Nanobody recognition of a thiol:disulfide interchange protein from Oxalobacter

A surface that mixes oily side chains with charged ones poses two problems: a binder must match the shape of the nonpolar parts, and it must compensate any polar group that it strips of water. The thiol:disulfide interchange protein of Oxalobacter offers such a site, formed from strands, a helix and nearby loops. None of the nanobodies described here has been made or assayed; their structures and binding effects are all computed.

Target sequence: MEKIGLPKELAIKIVKGDGKRVIALFADPNCHYCQQFEKNLEDVNNVTVYVFPYNILSVDSMHLSHAIWCSPDPAKAWENWMLRKERPDAPSAECVFPNDKILELGAELKVRATPTIYFADGSRVEGAIPAQGMEEKFAAIQSA

Starting nanobody: EVQLVESGGGLVQAGGSLRLSCVASGITVSDSFLAWYRQPPGNERDWVATILLGIIAYADSVKGRFTVSRDNAKNTLYLQMNSLEPEDTATYYCWDYDNEIWGQGTLVTVSS

Computed backbone of the complex, before any changes:
């Protein structure tokens, strides 16, 4: 049995279009700016988003992320909540959500705000960057 | 077709350094979810380090001694291993999370 690899077992993968442009996202599901960022993403295509549910705002954030993580389709559950406030069913007793490991990763990376977005050039942005800003970042990365 | 090819392994004395390479084809290293794992003789594969975009995470046993980096022009992932200990003896593998592909591995032997 392999030991747990942090980013894979700590992230929800969301693919839009061909998924060729990749970001990682630290987000709290109850953060208004994270919810706005999810809306901004509706205007961004051809991106893969690795979501790290980073539950720093409330205990409800942890419960909500747990339910999303343990749903049959975590990517769809995340989007349904962030965009439409559709709360998923409670998780089964057997499904474990790695909340403490995600918090540990965020602390090690000094993630102190949500949303925090990582890009392929190694840079990160704090805040609900609009779709135009996303496209500008992607263009700068591609031309480099 | 995605391929990962590790190289750079060899025999090194304790306290020494070694740099491993993982050359990728069929993916772009700069935006891929990649990891280094190792398999000590007679044991299971253990996680060593992961890189995703600007996120790099290390197993506690290698933190401060090993450094992951990449060269986007060569589409190559590196593992710089410093202050090697006999316990670091293992076959080292690249792993691509999305395609679920291992490389063939490269053997590192650390002698005392």
């Amino acid at each position: 049995m392999e030991k747990i690899g942090l980013p894979k077992e700590l992230a929800i993968k969301i693919v839009k279009g061909d998924g060729k442009r990749v970001i990682a996202l630290f987000a709290d599901p109850n953060c208004h700016y994270c919810q706005q960022f999810e809306k901004n993403l509706e205007d961004v295509n051809n991106v893969t988003v690795y979501v790290f549910p980073y539950n720093i705002l409330s205990v409800d954030s942890m419960h909500l992320s747990h339910a999303i993580w343990c749903s049959p389709d975590p990517a769809k559950a995340w989007e349904n909540w962030m965009l439409r406030k559709e709360r998923p069913d409670a998780p089964s007793a057997e499904c474990v959500f790695p909340n403490d490991k995600i918090l540990e990763l965020g602390a090690e990376l000094k993630v102190r705000a949500t949303p925090t977005i990582y890009f392929a050039d190694g840079s990160r942005v704090e805040g609900a960057i609009p779709a135009q800003g996303m496209e500008e970042k992607f263009a700068a990365i591609q031309s480099a | 077709e995605v391929q990962l090819v590790e190289s750079g392994g060899g025999l090194v004395q304790a306290g020494g350094s070694l740099r491993l390479s993982c050359v990728a084809s069929g993916i772009t290293v700069s935006d891929s979810f990649l990891a280094w794992y190792r398999q000590p003789p007679g044991n299971e594969r253990d996680w060593v380090a992961t890189i995703l975009l600007g996120i790099i995470a290390y197993a506690d046993s290698v933190k401060g001694r090993f450094t992951v980096s990449r060269d986007n022009a060569k589409n190559t992932l590196y593992l710089q291993m410093n202050s090697l200990e006999p316990e670091d003896t293992a076959t080292y593998y690249c792993w691509d999370y999305d395609n679920e592909i291992w490389g063939q591995g490269t053997l590192v032997t650390v002698s005392s």

Numbering runs sequentially along each chain and follows no antibody scheme. Every edit is to the binder, and each variant is built from and compared with the reference, the best design so far. At the outset, the binder's CDR2 loop lays Leu52, Leu53 and Ile55 against the target's nonpolar side chains, while Asp98 in CDR3 and Lys63 in the framework form salt bridges with the target's Lys13 and Glu108, respectively.

The first variant has leucine in place of Ile55, phenylalanine in place of Tyr97 and glycine in place of Asp98. Following these edits, predicted binding is greatly reduced, and the complex cannot be modelled reliably. Ile55 normally sits among the target's Phe26, Phe52, Leu105, Leu109 and Tyr118, where leucine would present a different shape. Glycine also removes the carboxylate that engages the target's Lys13 and Tyr50. No single edit can be blamed.

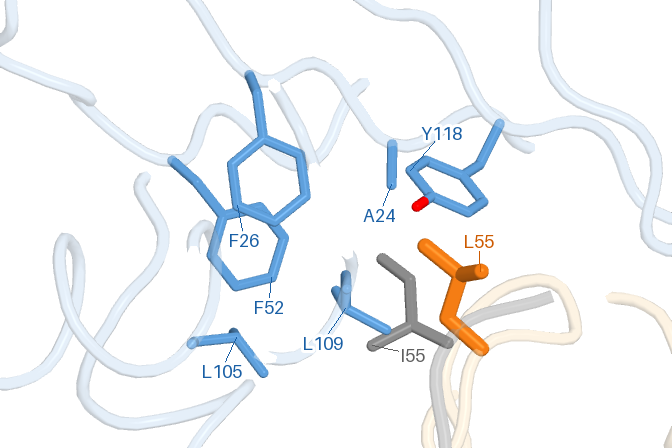
Leucine in place of Ile55, overlaid on the reference pose near the target's Phe26, Phe52 and Tyr118, with the old side chain gray, the new one orange and target residues blue. These views use one predicted model apiece and draw its polar contacts as dashes; the text goes by what most predictions agree on, which may be fewer bonds.

With lysine in place of Gly54, the nanobody is predicted to bind much more weakly, and its placement becomes uncertain. Gly54 only grazes the target's Tyr118 and Gly122. A long, charged side chain probably finds too little room or water there.

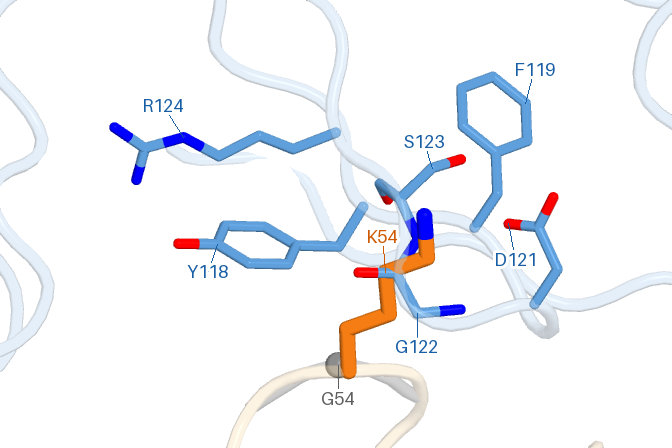
Lysine in place of Gly54, overlaid on the reference pose beside the target's Tyr118 and Gly122.

The variant with tyrosine in place of Leu52 is a far weaker predicted hit than the reference, with no dependable binding geometry. Leu52 rests against the target's Tyr50 and Phe52. A rigid ring tipped with a hydroxyl may not fit the space that leucine fills.

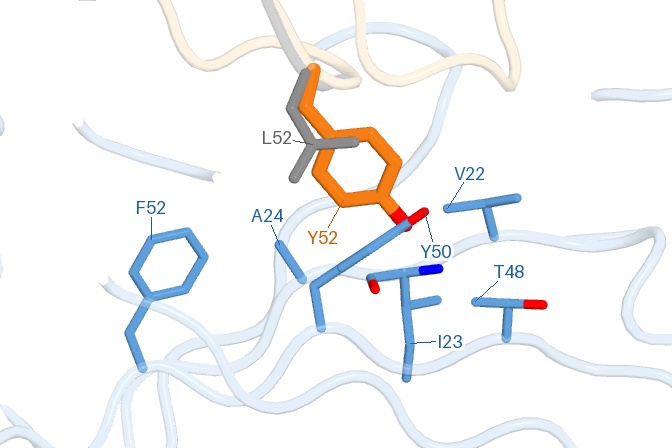
Tyrosine in place of Leu52, overlaid on the reference pose near the target's Ala24, Tyr50 and Phe52.

Threonine in place of Asp31, phenylalanine in place of Ala57 and glutamate in place of Tyr97 together yield a binder computed to be about equivalent to the reference. Thr31 and Glu97 keep their predecessors' contacts with the target's Val22 and Lys8, respectively. Phe57 reaches the target's Pro7 and Leu105, but the binder's Leu52 and Ile55 both lose the target's Phe52. Gains and losses may cancel, and the edits are not kept.

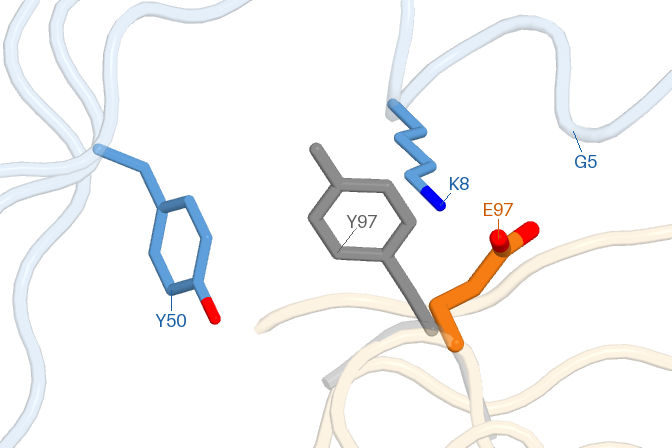
Glutamate in place of Tyr97, with the target's Gly5, Lys8 and Tyr50.

Incorporating alanine in place of Gly54 and valine in place of Tyr97 is expected to boost affinity. Alanine's methyl group settles against the target's Tyr118 and Gly122, firming up a marginal contact, while valine touches the target's Lys8 as tyrosine does. Filling a small gap at position 54 is a plausible explanation, though neither edit is tried alone. Both enter the reference.

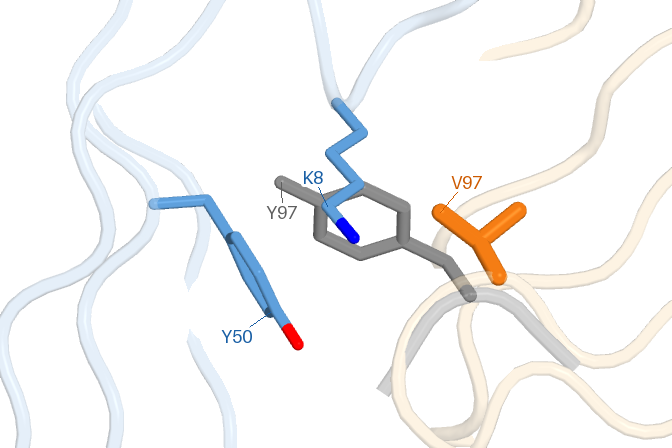
Valine in place of Tyr97, with the target's Lys8 and Tyr50.

Following the introduction of valine in place of Ile55 and methionine in place of Asp98, computed binding is sharply reduced, and no trustworthy complex emerges. Valine is one carbon short of isoleucine, and methionine cannot reproduce aspartate's salt bridge to the target's Lys13 or its hydrogen bond to Tyr50. Either change could be responsible.

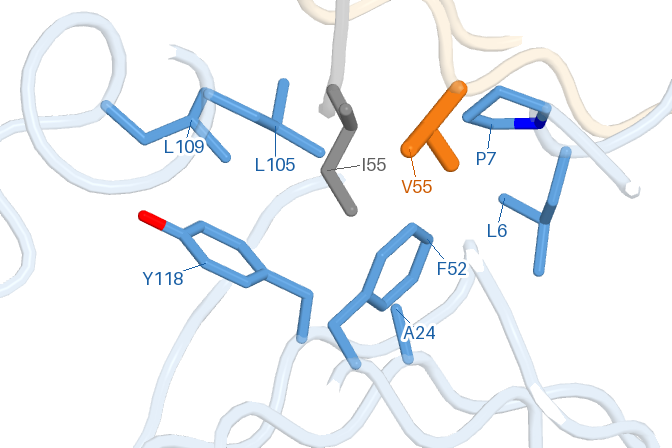
Valine in place of Ile55, with the target's Phe52, Leu105, Leu109 and Tyr118.

With phenylalanine in place of Thr50, the nanobody is predicted to bind more strongly. Threonine touches the target's Pro7, whereas the ring reaches its Leu10 and Phe52. Burying this larger nonpolar surface apparently outweighs the loss of a contact between the binder's Phe33 and the target's Lys8. Phe50 joins the reference.

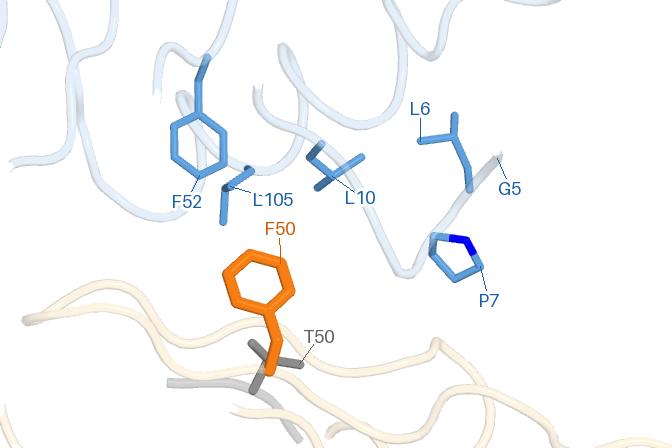
Phenylalanine in place of Thr50, with the target's Pro7, Leu10 and Phe52.

The variant with aspartate in place of Val97 is a weaker predicted hit than the reference. Val97 by now has no persistent partner, and aspartate lies against the target's Pro7, which offers nothing to a charge. The binder's Ile55 also loses the target's Phe52. An unpaired carboxylate may be the cost in this setting.

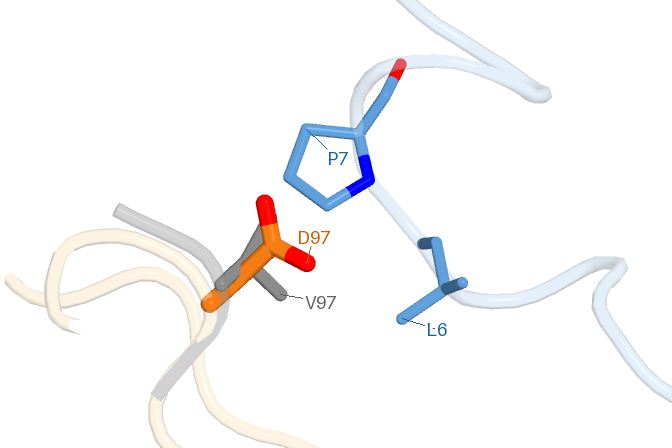
Aspartate in place of Val97, with the target's Leu6 and Pro7.

Methionine in place of Asp98, applied alone, yields a much looser binder in the model. Methionine still lies against the target's Tyr50, but the hydrogen bond to it and the salt bridge to Lys13 disappear. New contacts from the binder's Tyr37 and Phe50 to the target's Pro7 do not compensate, suggesting that this polar patch needs a carboxylate partner.

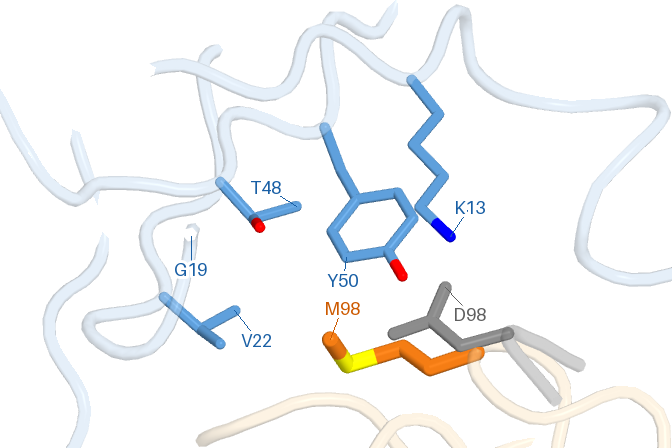
Methionine in place of Asp98, with the target's Lys13, Val22 and Tyr50.

Incorporating leucine in place of Phe33, threonine in place of Phe50 and phenylalanine in place of Leu52 is expected to reduce affinity greatly, and the binder's position is left unresolved. These edits undo the gain at position 50 and reshape the side chains at 33 and 52 that meet the target's Tyr50. Their effects cannot be separated, although the result fits the earlier difficulty with a ring at 52.

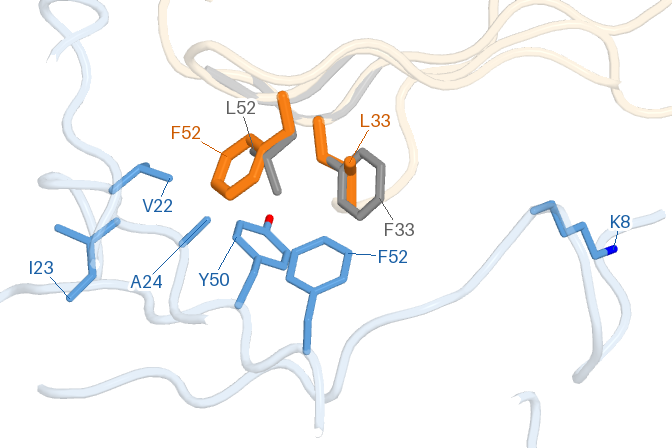
Phenylalanine in place of Leu52 and leucine in place of Phe33, overlaid on the reference pose near the target's Tyr50 and Phe52.

Following the single edit of valine in place of Ile55, predicted binding is severely reduced, with no credible arrangement of the complex. This isolates the value of one carbon atom. Isoleucine probably fills the hollow between the target's aromatic rings and its helical Leu105 and Leu109 more completely.

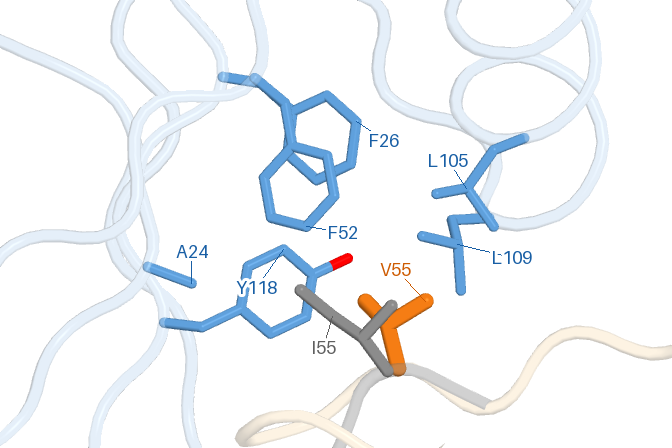
Valine in place of Ile55, overlaid on the reference pose near the target's Phe26, Phe52, Leu105 and Leu109.

With phenylalanine in place of Leu53, aspartate in place of Val97 and methionine in place of Asp98, the nanobody is predicted to bind more strongly. Phe53 meets the same target residues as leucine, Val22 to Ala24 and Tyr118 to Ala120, with a larger surface. Asp97 takes over the salt bridge to the target's Lys13 and the hydrogen bond to Tyr50, and adds a backbone hydrogen bond to Lys13. Met98 covers the target's Val22 and Tyr50. The binder's Asp31, Leu52 and Ala54 give up some contact.

Asp97 and Met98 are each unfavorable alone, so they appear to depend on one another: methionine vacates the polar patch and aspartate moves in. The share owed to Phe53 is unknown. All three edits are carried forward.

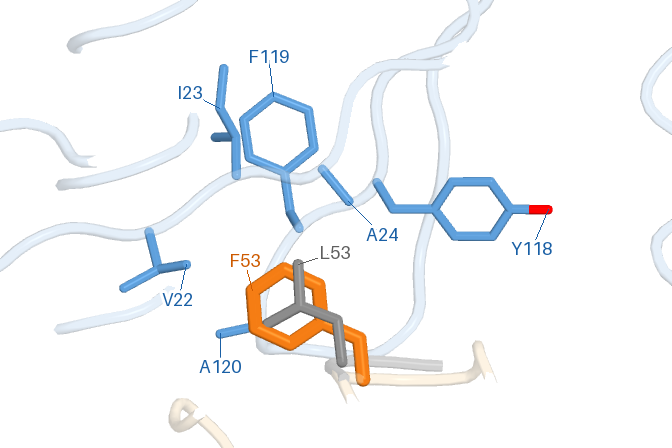
Phenylalanine in place of Leu53, with the target's Val22, Ile23, Ala24, Tyr118, Phe119 and Ala120.

The variant with tryptophan in place of Phe50 and serine in place of Phe53 is a far weaker predicted hit than the reference. Tryptophan adds the target's Pro7 and Leu105 to its contacts, while serine exchanges broad nonpolar packing for hydrogen bonds to the target backbone at Phe119 and Gly122. The binder's Ile55 also loses the target's Phe52. An underfilled pocket at 53 is a likely cause, but crowding by tryptophan cannot be excluded.

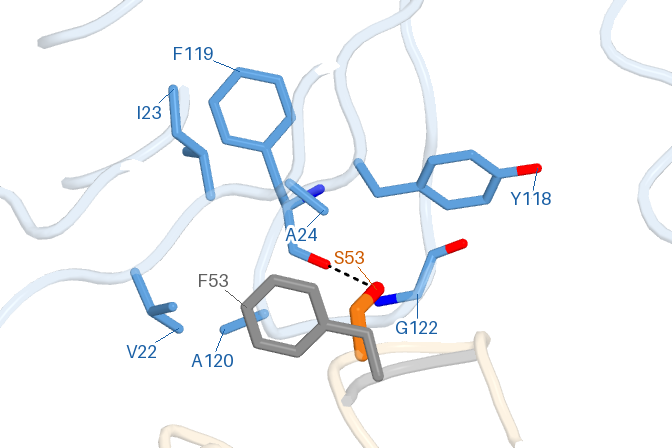
Serine in place of Phe53, with the target's Val22, Ala24, Phe119 and Gly122.

Tryptophan in place of Asp31, arginine in place of Phe33 and valine in place of Ile56 yield a much looser predicted binder, without a well-defined complex. Phe33 lies against the target's Glu9 and Tyr50, while the other two positions only brush the surface. Added bulk or charge in CDR1 could interfere, but the contacts do not identify the cause.

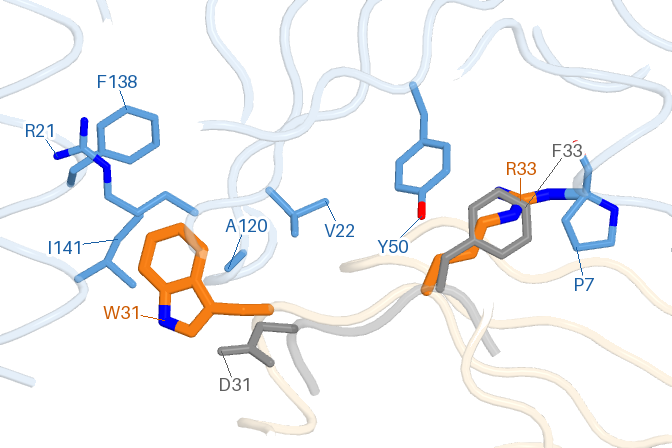
Tryptophan in place of Asp31 and arginine in place of Phe33, overlaid on the reference pose near the target's Val22, Tyr50 and Ala120.

Incorporating threonine in place of Phe53 is expected to reduce affinity sharply. Threonine still touches the target's Tyr118 to Ala120 but no longer reaches Val22 to Ala24, and the binder's Ile55 again loses the target's Phe52. Together with the serine result, this suggests that position 53 needs a nonpolar group large enough to span both strands.

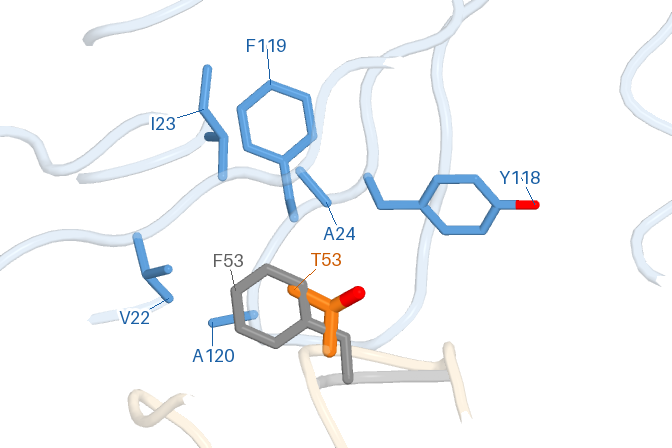
Threonine in place of Phe53, with the target's Val22, Ala24, Tyr118 and Ala120.

Following the introduction of valine in place of Ile55 and asparagine in place of Trp95, computed binding is reduced. Valine here keeps all of isoleucine's partners, though perhaps less snugly, and the binder's Phe53 loses the target's Ala24. Asparagine gives up a faint contact with the target's Pro7. The decline agrees with the earlier valine results, but either edit may contribute.

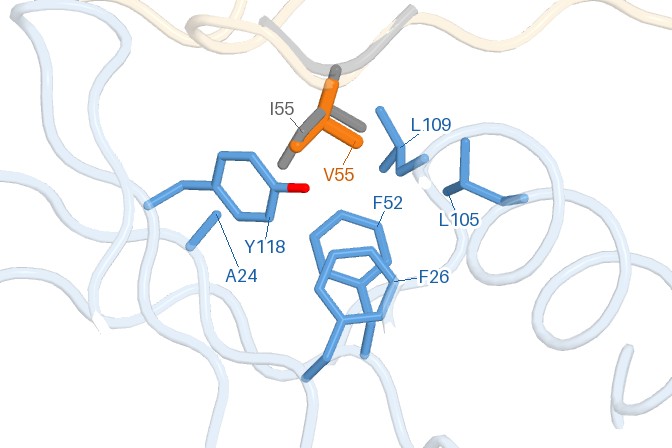
Valine in place of Ile55, with the target's Phe26, Phe52, Leu105, Leu109 and Tyr118.

With arginine in place of Phe33 and serine in place of Ala54, the nanobody is predicted to bind about as strongly as before. Arginine preserves contact with the target's Tyr50 and forms a hydrogen bond to the backbone of Glu9, while serine only skims the target's Leu109 and Tyr118. Arginine is thus tolerable at 33, at least in this pairing. The reference is unchanged.

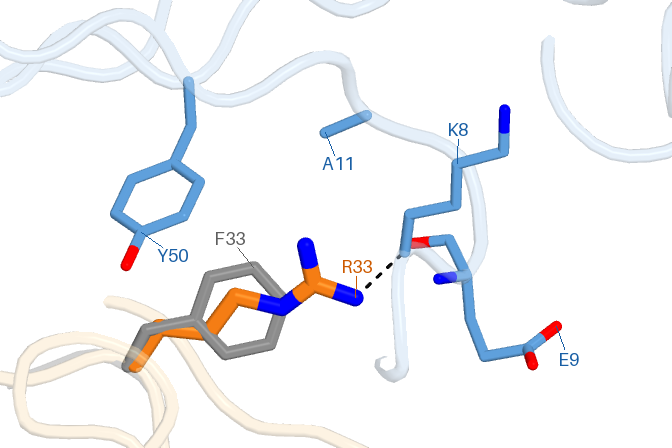
Arginine in place of Phe33, with the target's Lys8, Glu9 and Tyr50.

The best design overall carries Phe50, Phe53, Ala54, Asp97 and Met98. It is predicted to bind far better than the starting nanobody, and its interface is modelled with confidence.

Final nanobody: EVQLVESGGGLVQAGGSLRLSCVASGITVSDSFLAWYRQPPGNERDWVAFILFAIIAYADSVKGRFTVSRDNAKNTLYLQMNSLEPEDTATYYCWDDMNEIWGQGTLVTVSS

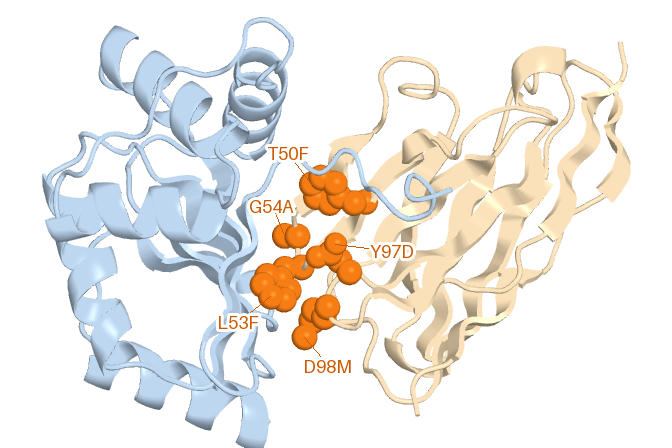
The final complex, with the target pale blue, the binder pale orange and side chains that differ from the start shown as orange spheres.

The predictions favor a closely fitted nonpolar CDR2. The binder's position 53 needs a large hydrophobic side chain, leucine or phenylalanine, spanning the target's Val22 to Ala24 and Tyr118 to Ala120. Isoleucine at 55 suits the hollow bounded by the target's Phe26, Phe52, Leu105, Leu109 and Tyr118. Phenylalanine at 50 reaches the target's Leu10 and Phe52, leucine at 52 fits beside its Tyr50, and position 54 is best kept small.

The predictions also favor a carboxylate at the target's Lys13 and Tyr50, supplied by the binder's Asp98 or, in the best design, by Asp97 with methionine beside it. The binder's Asp60 and Lys63 form further salt bridges with the target's helix, although no variant tests them. The changes to avoid are small polar residues at 53, valine at 55, rings at 52, lysine at 54, and removal of the CDR3 carboxylate without a replacement.